The target was the PadR C-terminal domain-containing transcription regulator from Bacillus.

Target sequence: MRQWLRTKDPIPETTKDEFMLKTFFISSMDKKKEAADLFAYQLLERTKKVDVLEQKLHALTEEDPSAESLHSAQFGHYLVLTRAIEKEKGYVRWLQKTLKRIDSSMI

Starting nanobody, numbered sequentially along the chain: EVQLVESGGGLVQAGGSLRLSCAASGSIASAFAMGWYRQAPGKQRVVVASIRSDGSTTYSNSVKGRFTISRDNAKNTVYLQMNSLKPEDTAVYYCWLLNREMTVYWGQGTQVTVSS

Predicted complex (target, then binder):
């Protein structure tokens, strides 16, 4: 474990993202309503994820008010939660923007 | 800011019916969409029904033909009529609203339990 922590090489991403795969093929959807539903339903899920993560962060800082300090044993947990929240909020903003664009694309 | 209050959940025998109501407060007059999702114990959340501002509706395959979503604009209320209920429909049902800015609101949920 200690030697692994000392390795400083960037960590490669190994995520699979089924939603992005569907997004890549969005023009193959027969109806604009299907595309809007895809994005609306993902937006619902990602927004709930933000709420859950924020509740976890609140609980962490209630248990340890110094969690955002380097000397806290919970600092690593704090960093993981705040990074996850930032990522999910960015996803939500992108979904909102894209759904507005899908909605406004009229023939 | 919109608050959503669900009602109408409860215990019902298989084959029975329930009607869920979701009363909205605040400025919901021009919602993009409203609907319902459910979460059964140990399962992921799934959207069961939605209704758009133009009145068009979408249902999950598991509830098509049994559930009907409707909207009463005068009461700012959305309904889910659930007929031919099955034990598989047992879940907490949450109302949701997506406004024109694509901000999501949801309620606290109402328990539906279908006994065999």
């Amino acid at each position: 474990m200690r030697q692994w922590l000392r390795t400083k090489d960037p960590i490669p991403e190994t995520t699979k993202d089924e939603f992005m795969l569907k997004t890549f093929f969005i023009s193959s959807m027969d109806k604009k309503k299907e595309a809007a539903d895809l994005f609306a339903y993902q937006l619902l899920e990602r927004t709930k994820k933000v709420d859950v993560l924020e509740q976890k962060l609140h609980a962490l800082t209630e248990e340890d008010p110094s969690a955002e300090s380097l000397h806290s044993a919970q600092f690593g947990h704090y960093l993981v939660l705040t990074r996850a929240i930032e990522k999910e909020k960015g996803y939500v903003r992108w979904l909102q923007k894209t759904l507005k664009r899908i909605d406004s694309s009229m023939i | 800011e919109v608050q959503l209050v669900e009602s109408g959940g409860g215990l019902v025998q298989a084959g029975g019916s329930l009607r869920l109501s979701c009363a909205a407060s605040g400025s919901i007059a021009s919602a993009f969409a409203m609907g319902w999702y459910r979460q059964a114990p140990g399962k992921q959340r799934v959207v069961v029904a939605s209704i758009r501002s133009d009145g068009s509706t979408t249902y999950s395959n598991s509830v098509k033909g049994r559930f009907t979503i409707s909207r009463d604009n005068a009461k700012n209320t959305v309904y889910l009529q659930m007929n031919s209920l099955k034990p598989e429909d047992t879940a907490v049902y949450y109302c949701w609203l997506l406004n024109r800015e694509m901000t999501v609101y949801w309620g606290q949920g109402t328990q539906v339990t279908v006994s065999s």

All structures and changes in binding described here came from computation rather than measurement.

Relative to the starting design, A33K in CDR1 made the nanobody an equivalent predicted binder. Alanine had no steady contact, whereas lysine formed a salt bridge with target D37 and lay against target Y41. Binder W96 also reached that tyrosine. The contacts did not explain the lack of gain, and the edit was set aside.

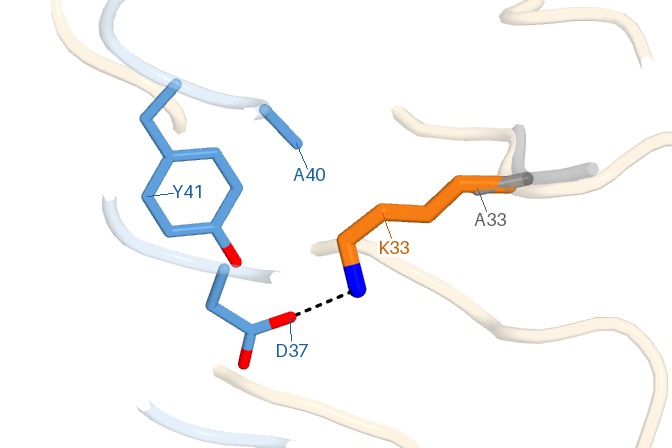
A33K with target D37, A40 and Y41, showing the old side chain in gray, the new in orange and target residues in blue. Dashes in these pictures mark polar contacts in a single prediction; the text goes by what most predictions agree on, which may be fewer bonds.

The next mutant combined F32H in CDR1 with S50D in CDR2, and the predicted effect was strongly unfavorable. F32 had rested on target L99 and D103, and S50 had hydrogen-bonded to target Y41. The mutant could not be placed reliably on the target. A more polar ring or a newly buried charge might have been responsible.

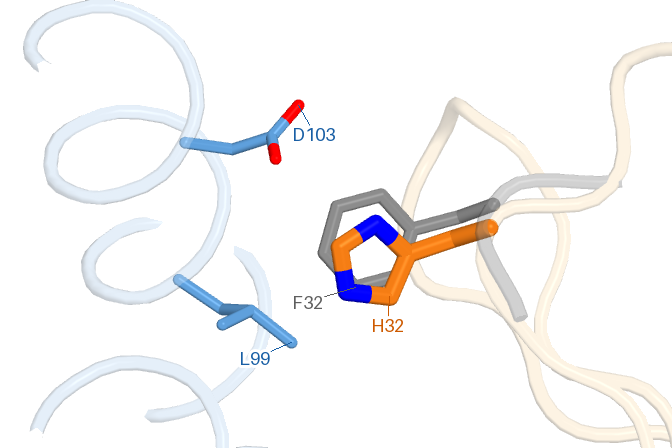
F32H with target L99 and D103.

The sequence containing R52N and D54Q, both in CDR2, was predicted to bind about as tightly as the start. R52 had formed a salt bridge with target D37, and D54 with target K33. N52 only grazed that lysine and Q54 had no steady partner. Binder T58 gained a hydrogen bond to target K33, which may have partly compensated.

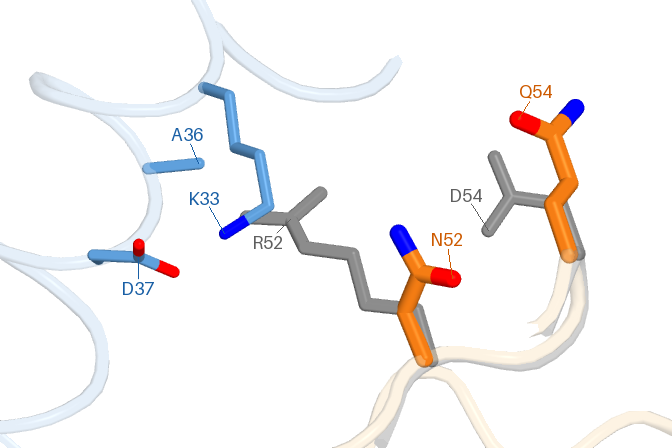
R52N and D54Q with target K33, A36 and D37.

Compared with the start, M34V in CDR1 and T103L in CDR3 together made a better predicted binder. Position 34 had no steady target contact before or after, and position 103 merely brushed target Q96 in either form. Binder W96 gained contact with target Y41. The benefit may have been indirect, through loop shape, and could not be assigned to either edit. This mutant became the best design so far.

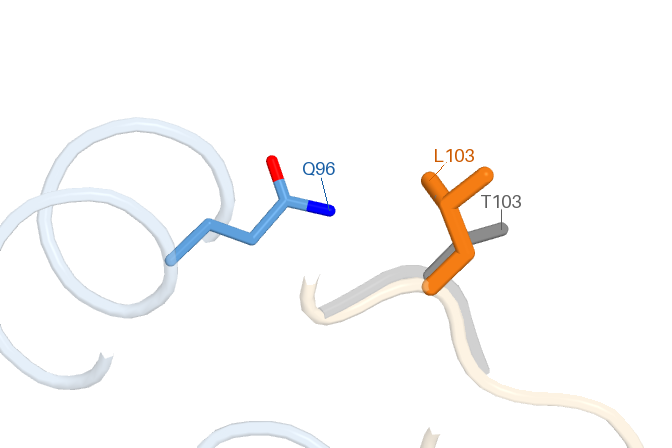
T103L with target Q96.

For R52W in CDR2 with M102W in CDR3, the computed effect on binding was very unfavorable. R52 had paired with target D37. M102 had made a backbone hydrogen bond to target Q96 and nestled against Q96, L99, K100 and D103. No dependable pose emerged for the mutant. Bulky, rigid rings may have fitted poorly where flexible chains had been, though either edit could have caused the loss.

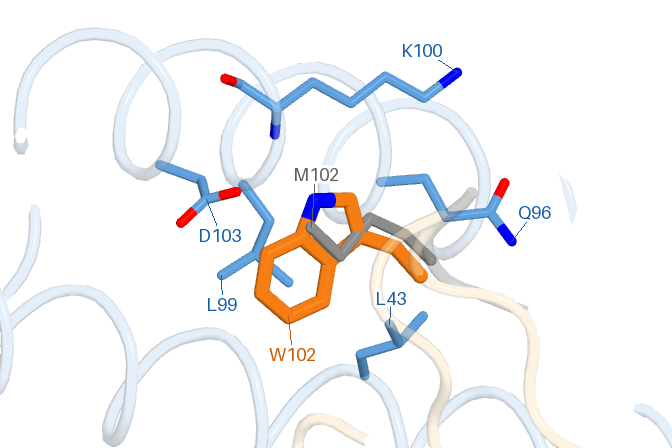
M102W with target L43, Q96, L99, K100 and D103.

The sequence carrying S50A in CDR2 bound with essentially unchanged tightness in the prediction. Serine's hydrogen bond to target Y41 gave way to a faint contact, and binder T58 lost its hydrogen bond to target D37. Neither bond seemed essential. The edit was not kept.

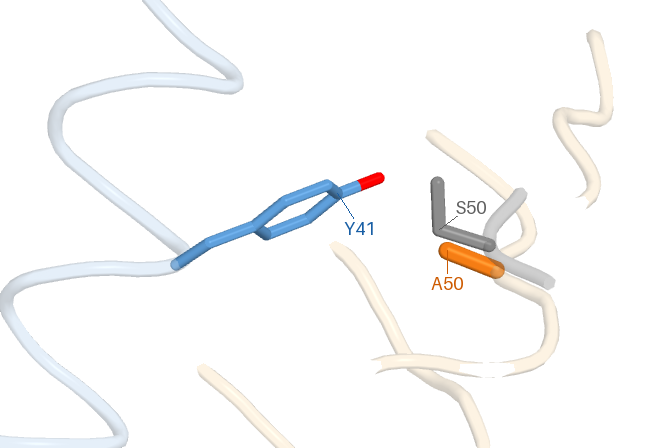
S50A with target Y41.

Against the best design so far, E101D and L103V in CDR3 gave a binder predicted to be equivalent. Position 101 skimmed target K100 and position 103 skimmed target Q96, both before and after. Shortening these peripheral side chains apparently mattered little, and neither edit was retained.

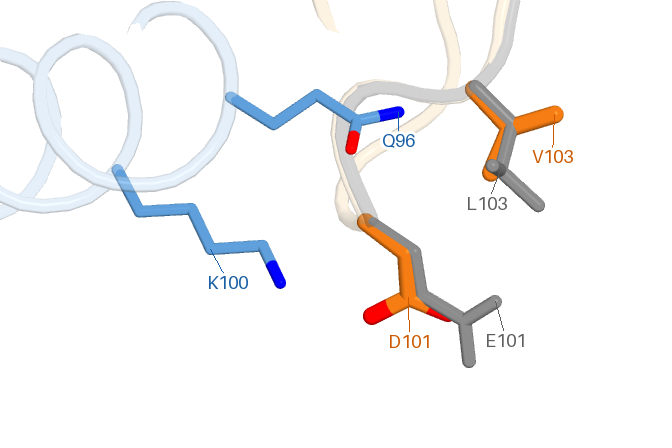
E101D and L103V with target Q96 and K100.

Pairing N99T with E101D, again in CDR3, was computed to be neutral for binding. Position 99 still lacked a steady partner. D101 now formed a salt bridge with target K100, where glutamate had hardly made contact, and binder W106 reached target D51. Salt bridges at an interface's edge compete with water, which may explain the lack of gain. The pair was dropped.

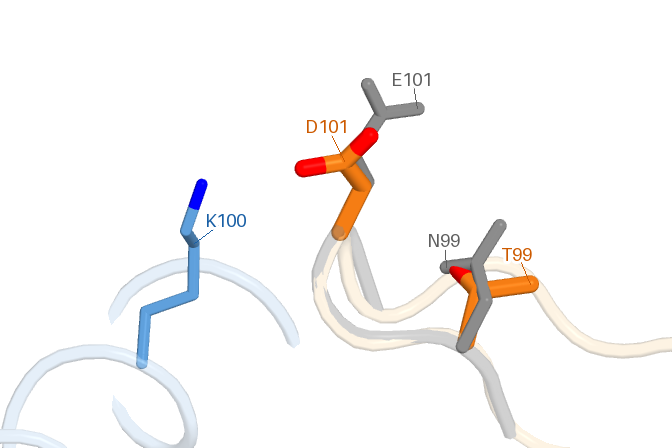
E101D and N99T with target K100.

The sequence containing A33K, this time alongside M34V and T103L, was predicted to bind more tightly than the best design so far. Where alanine had made no steady contact, lysine bridged to target D37 and lay along target A40 and Y41. This suited a side chain with a charged tip and a hydrocarbon stem.

Binder F32 also reached target M106, and binder Y37 hydrogen-bonded to target K48. On the other side of the ledger, binder T58 lost its bond to target D37 and binder R45 sat near the like-charged target K48. Since A33K had been neutral earlier, its value seemed to depend on the other edits. This mutant became the best design so far.

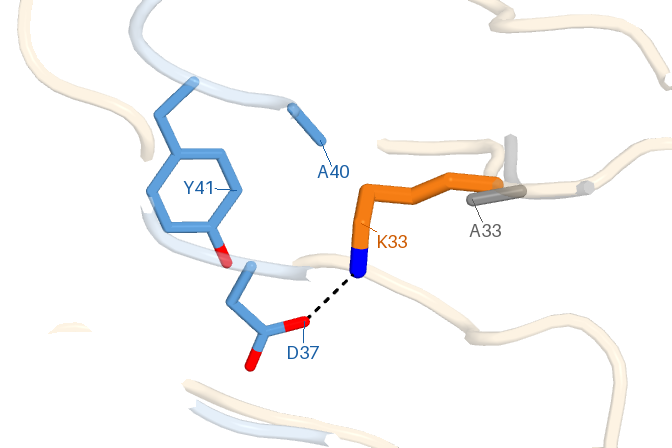
A33K with target D37, A40 and Y41.

Relative to that design, R100K in CDR3 left an equally good predicted binder. Arginine had only grazed target D103, and lysine had no steady contact. Binder K33 settled against target D37, while binder F32 lost target M106 at no evident cost. The edit was not carried forward.

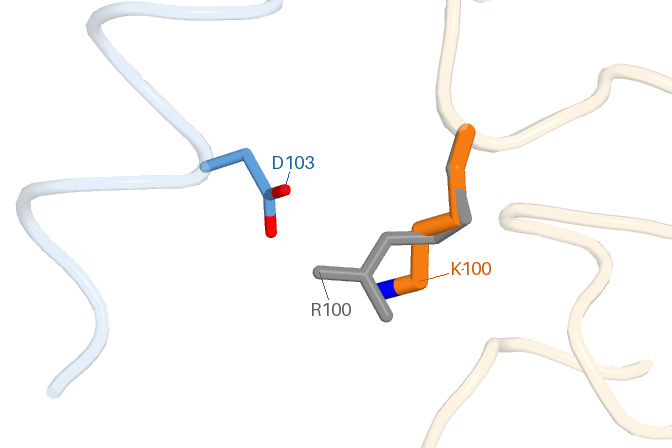
R100K with target D103.

For F32E in CDR1, the predicted effect was strongly unfavorable. The ring had covered target L99, D103 and M106. Glutamate gave up that packing and put a negative charge near D103. Binder L98 shifted from target A40 and L43 to L99, and binder V104 lost target T47. Lost nonpolar contact and charge repulsion probably both contributed.

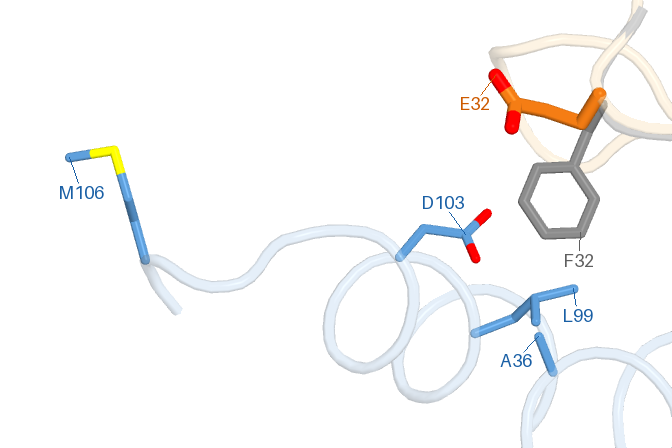
F32E with target A36, L99, D103 and M106.

The sequence with T58S in CDR2 was expected to bind about as tightly as before. Both threonine and serine made only glancing contact with target D37 and Y41, so the methyl group seemed dispensable. The best design so far stayed unchanged.

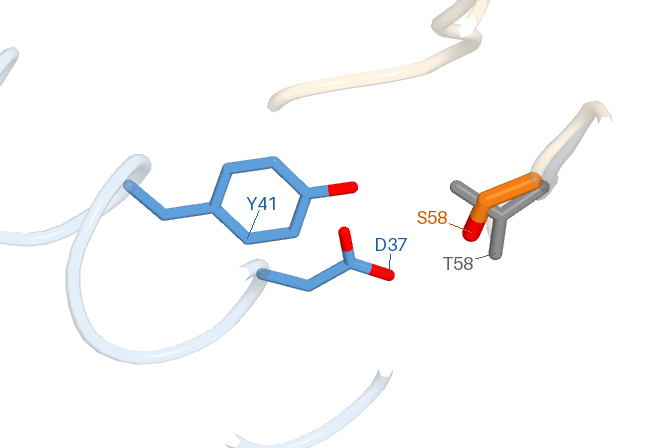
T58S with target D37 and Y41.

F32V in CDR1 and D54W in CDR2 together made a far poorer predicted binder than the best design so far. Valine scarcely reached target D103 and lost the ring's contacts with target L99 and M106. Tryptophan abandoned the salt bridge with target K33 and lay on M106 instead. Binder R52 gained a bridge to target D103, binder S56 and T57 hydrogen-bonded to target K33, and binder L98 lost target A40 and L43. This suggested a shifted, less favorable fit, with neither edit isolated as the cause.

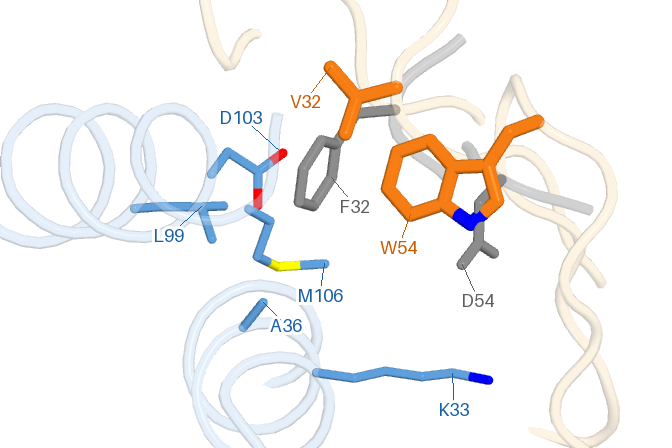
F32V and D54W with target K33, A36, L99, D103 and M106.

The mutant with R52E in CDR2 and V104I in CDR3 was computed to be highly unfavorable for binding. Charge reversal replaced the bridge to target D37 with one to target K33, leaving E52 near the negative D37. Binder D54 lost its own bridge, and binder K33 came close to target K33. I104 kept valine's contacts with target L43 and L44 but lost T47. Charge mismatch was a plausible cause, though isoleucine may have contributed.

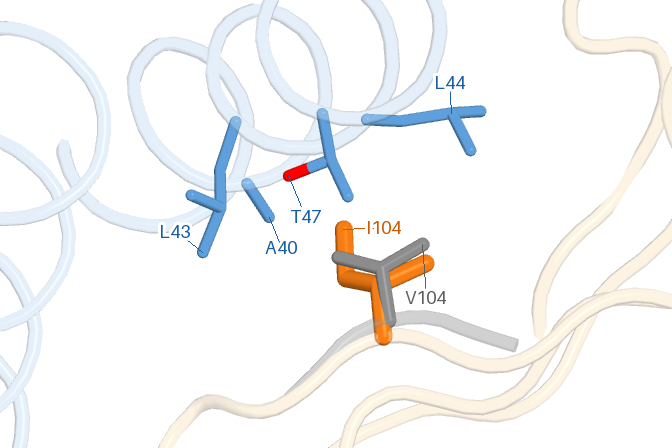
V104I with target A40, L43, L44 and T47.

The sequence containing V104F in CDR3 was predicted to bind more loosely. Phenylalanine kept target L43 and L44 but exchanged T47 for A40. Binder W96 lost target A40 and L44, and binder K33 lost target Y41. The larger side chain seemed to crowd its neighbors off the helix.

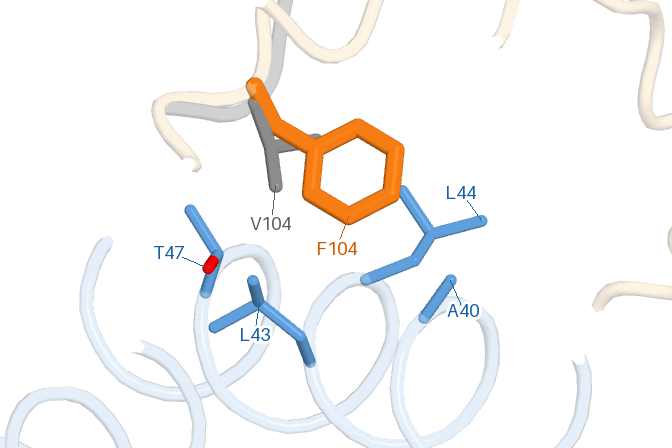
V104F with target A40, L43, L44 and T47.

Compared with the best design so far, D54Y in CDR2 made a much poorer predicted binder. Aspartate's salt bridge with target K33 disappeared, and tyrosine found no steady partner. Binder K33 also lost target A40 and Y41, and binder F32 lost target M106. Because D54Q had been tolerated alongside R52N in the starting design, bulk or the changed background may have mattered as well as charge.

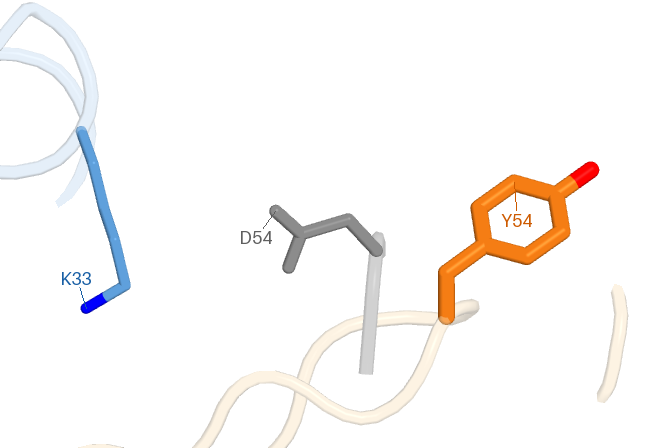
D54Y with target K33.

For S56E in CDR2, the modelled effect was strongly unfavorable. Serine had only brushed target K33, whereas glutamate lay against it and formed a salt bridge. Meanwhile, binder K33 lost target A40 and binder F32 lost target M106. These modest changes did not explain so large a drop.

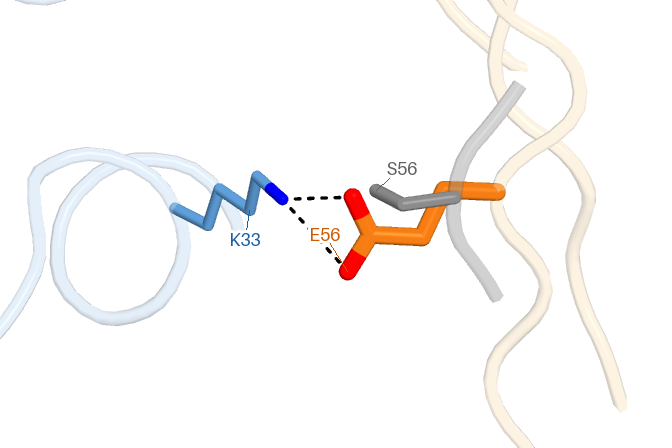
S56E with target K33.

The sequence carrying R52I in CDR2 bound far more loosely in the prediction. Arginine had lain along target K33 and paired with target D37, but isoleucine made no steady contact. Binder F32, K33 and W96 lost target M106, Y41 and A40, respectively. Given the earlier tolerance of R52N with D54Q, the position may have needed a polar side chain, or depended on arginine only in this background.

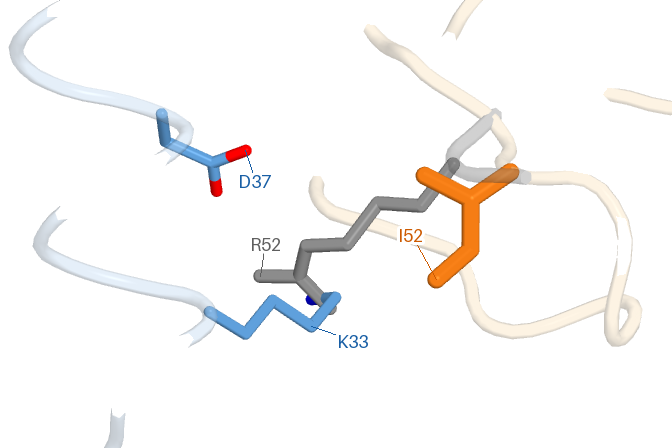
R52I with target K33 and D37.

Relative to the best design so far, W96H in CDR3 made a far poorer predicted binder. Tryptophan had spanned target A40, Y41 and L44, and with histidine the complex could not be modelled with confidence. The smaller, more polar ring probably could not cover this nonpolar patch.

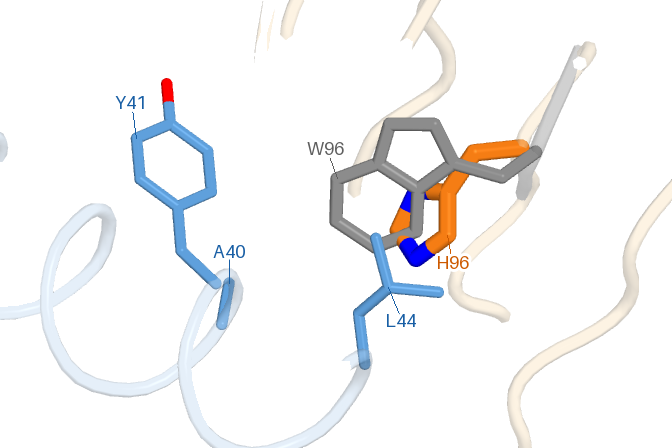
W96H, laid onto the earlier design's pose, with target A40, Y41 and L44.

The best design overall carried A33K, M34V and T103L. It was predicted to bind far better than the start, with moderate confidence in the modelled interface.

Final sequence: EVQLVESGGGLVQAGGSLRLSCAASGSIASAFKVGWYRQAPGKQRVVVASIRSDGSTTYSNSVKGRFTISRDNAKNTVYLQMNSLKPEDTAVYYCWLLNREMLVYWGQGTQVTVSS

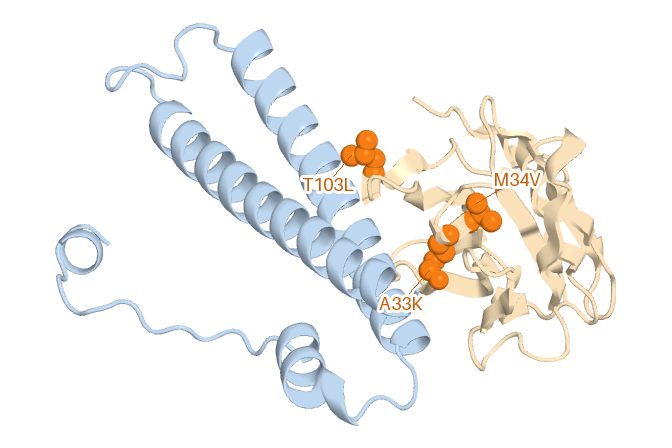
The final complex, with the target in pale blue, the binder in pale orange and side chains differing from the start as orange spheres.

The predictions favored close nonpolar cover of the target's helices. Binder W96 supplied a large aromatic ring over target A40, Y41 and L44, and compact V104 fitted against target L43, L44 and T47. Binder F32 and M102 covered the region around target L99 and D103, with position 32 apparently best served by a nonpolar ring. Binder L98 and framework residues Y37, R45, V47 and W106 completed the interface, though they were never varied.

Around that core, the predictions favored matched charges: binder K33 and R52 facing target D37, and binder D54 facing target K33. The binder's K33 helped only in the design that already carried M34V and T103L. Conservative edits at binder positions 50, 58 and 99 to 101 made little difference.

The predictions argued against an acid at binder position 32 or 56, isoleucine at 52, a bulky ring at 54 or 104, and histidine at 96. They also showed that an added salt bridge was no guarantee of tighter modelled binding.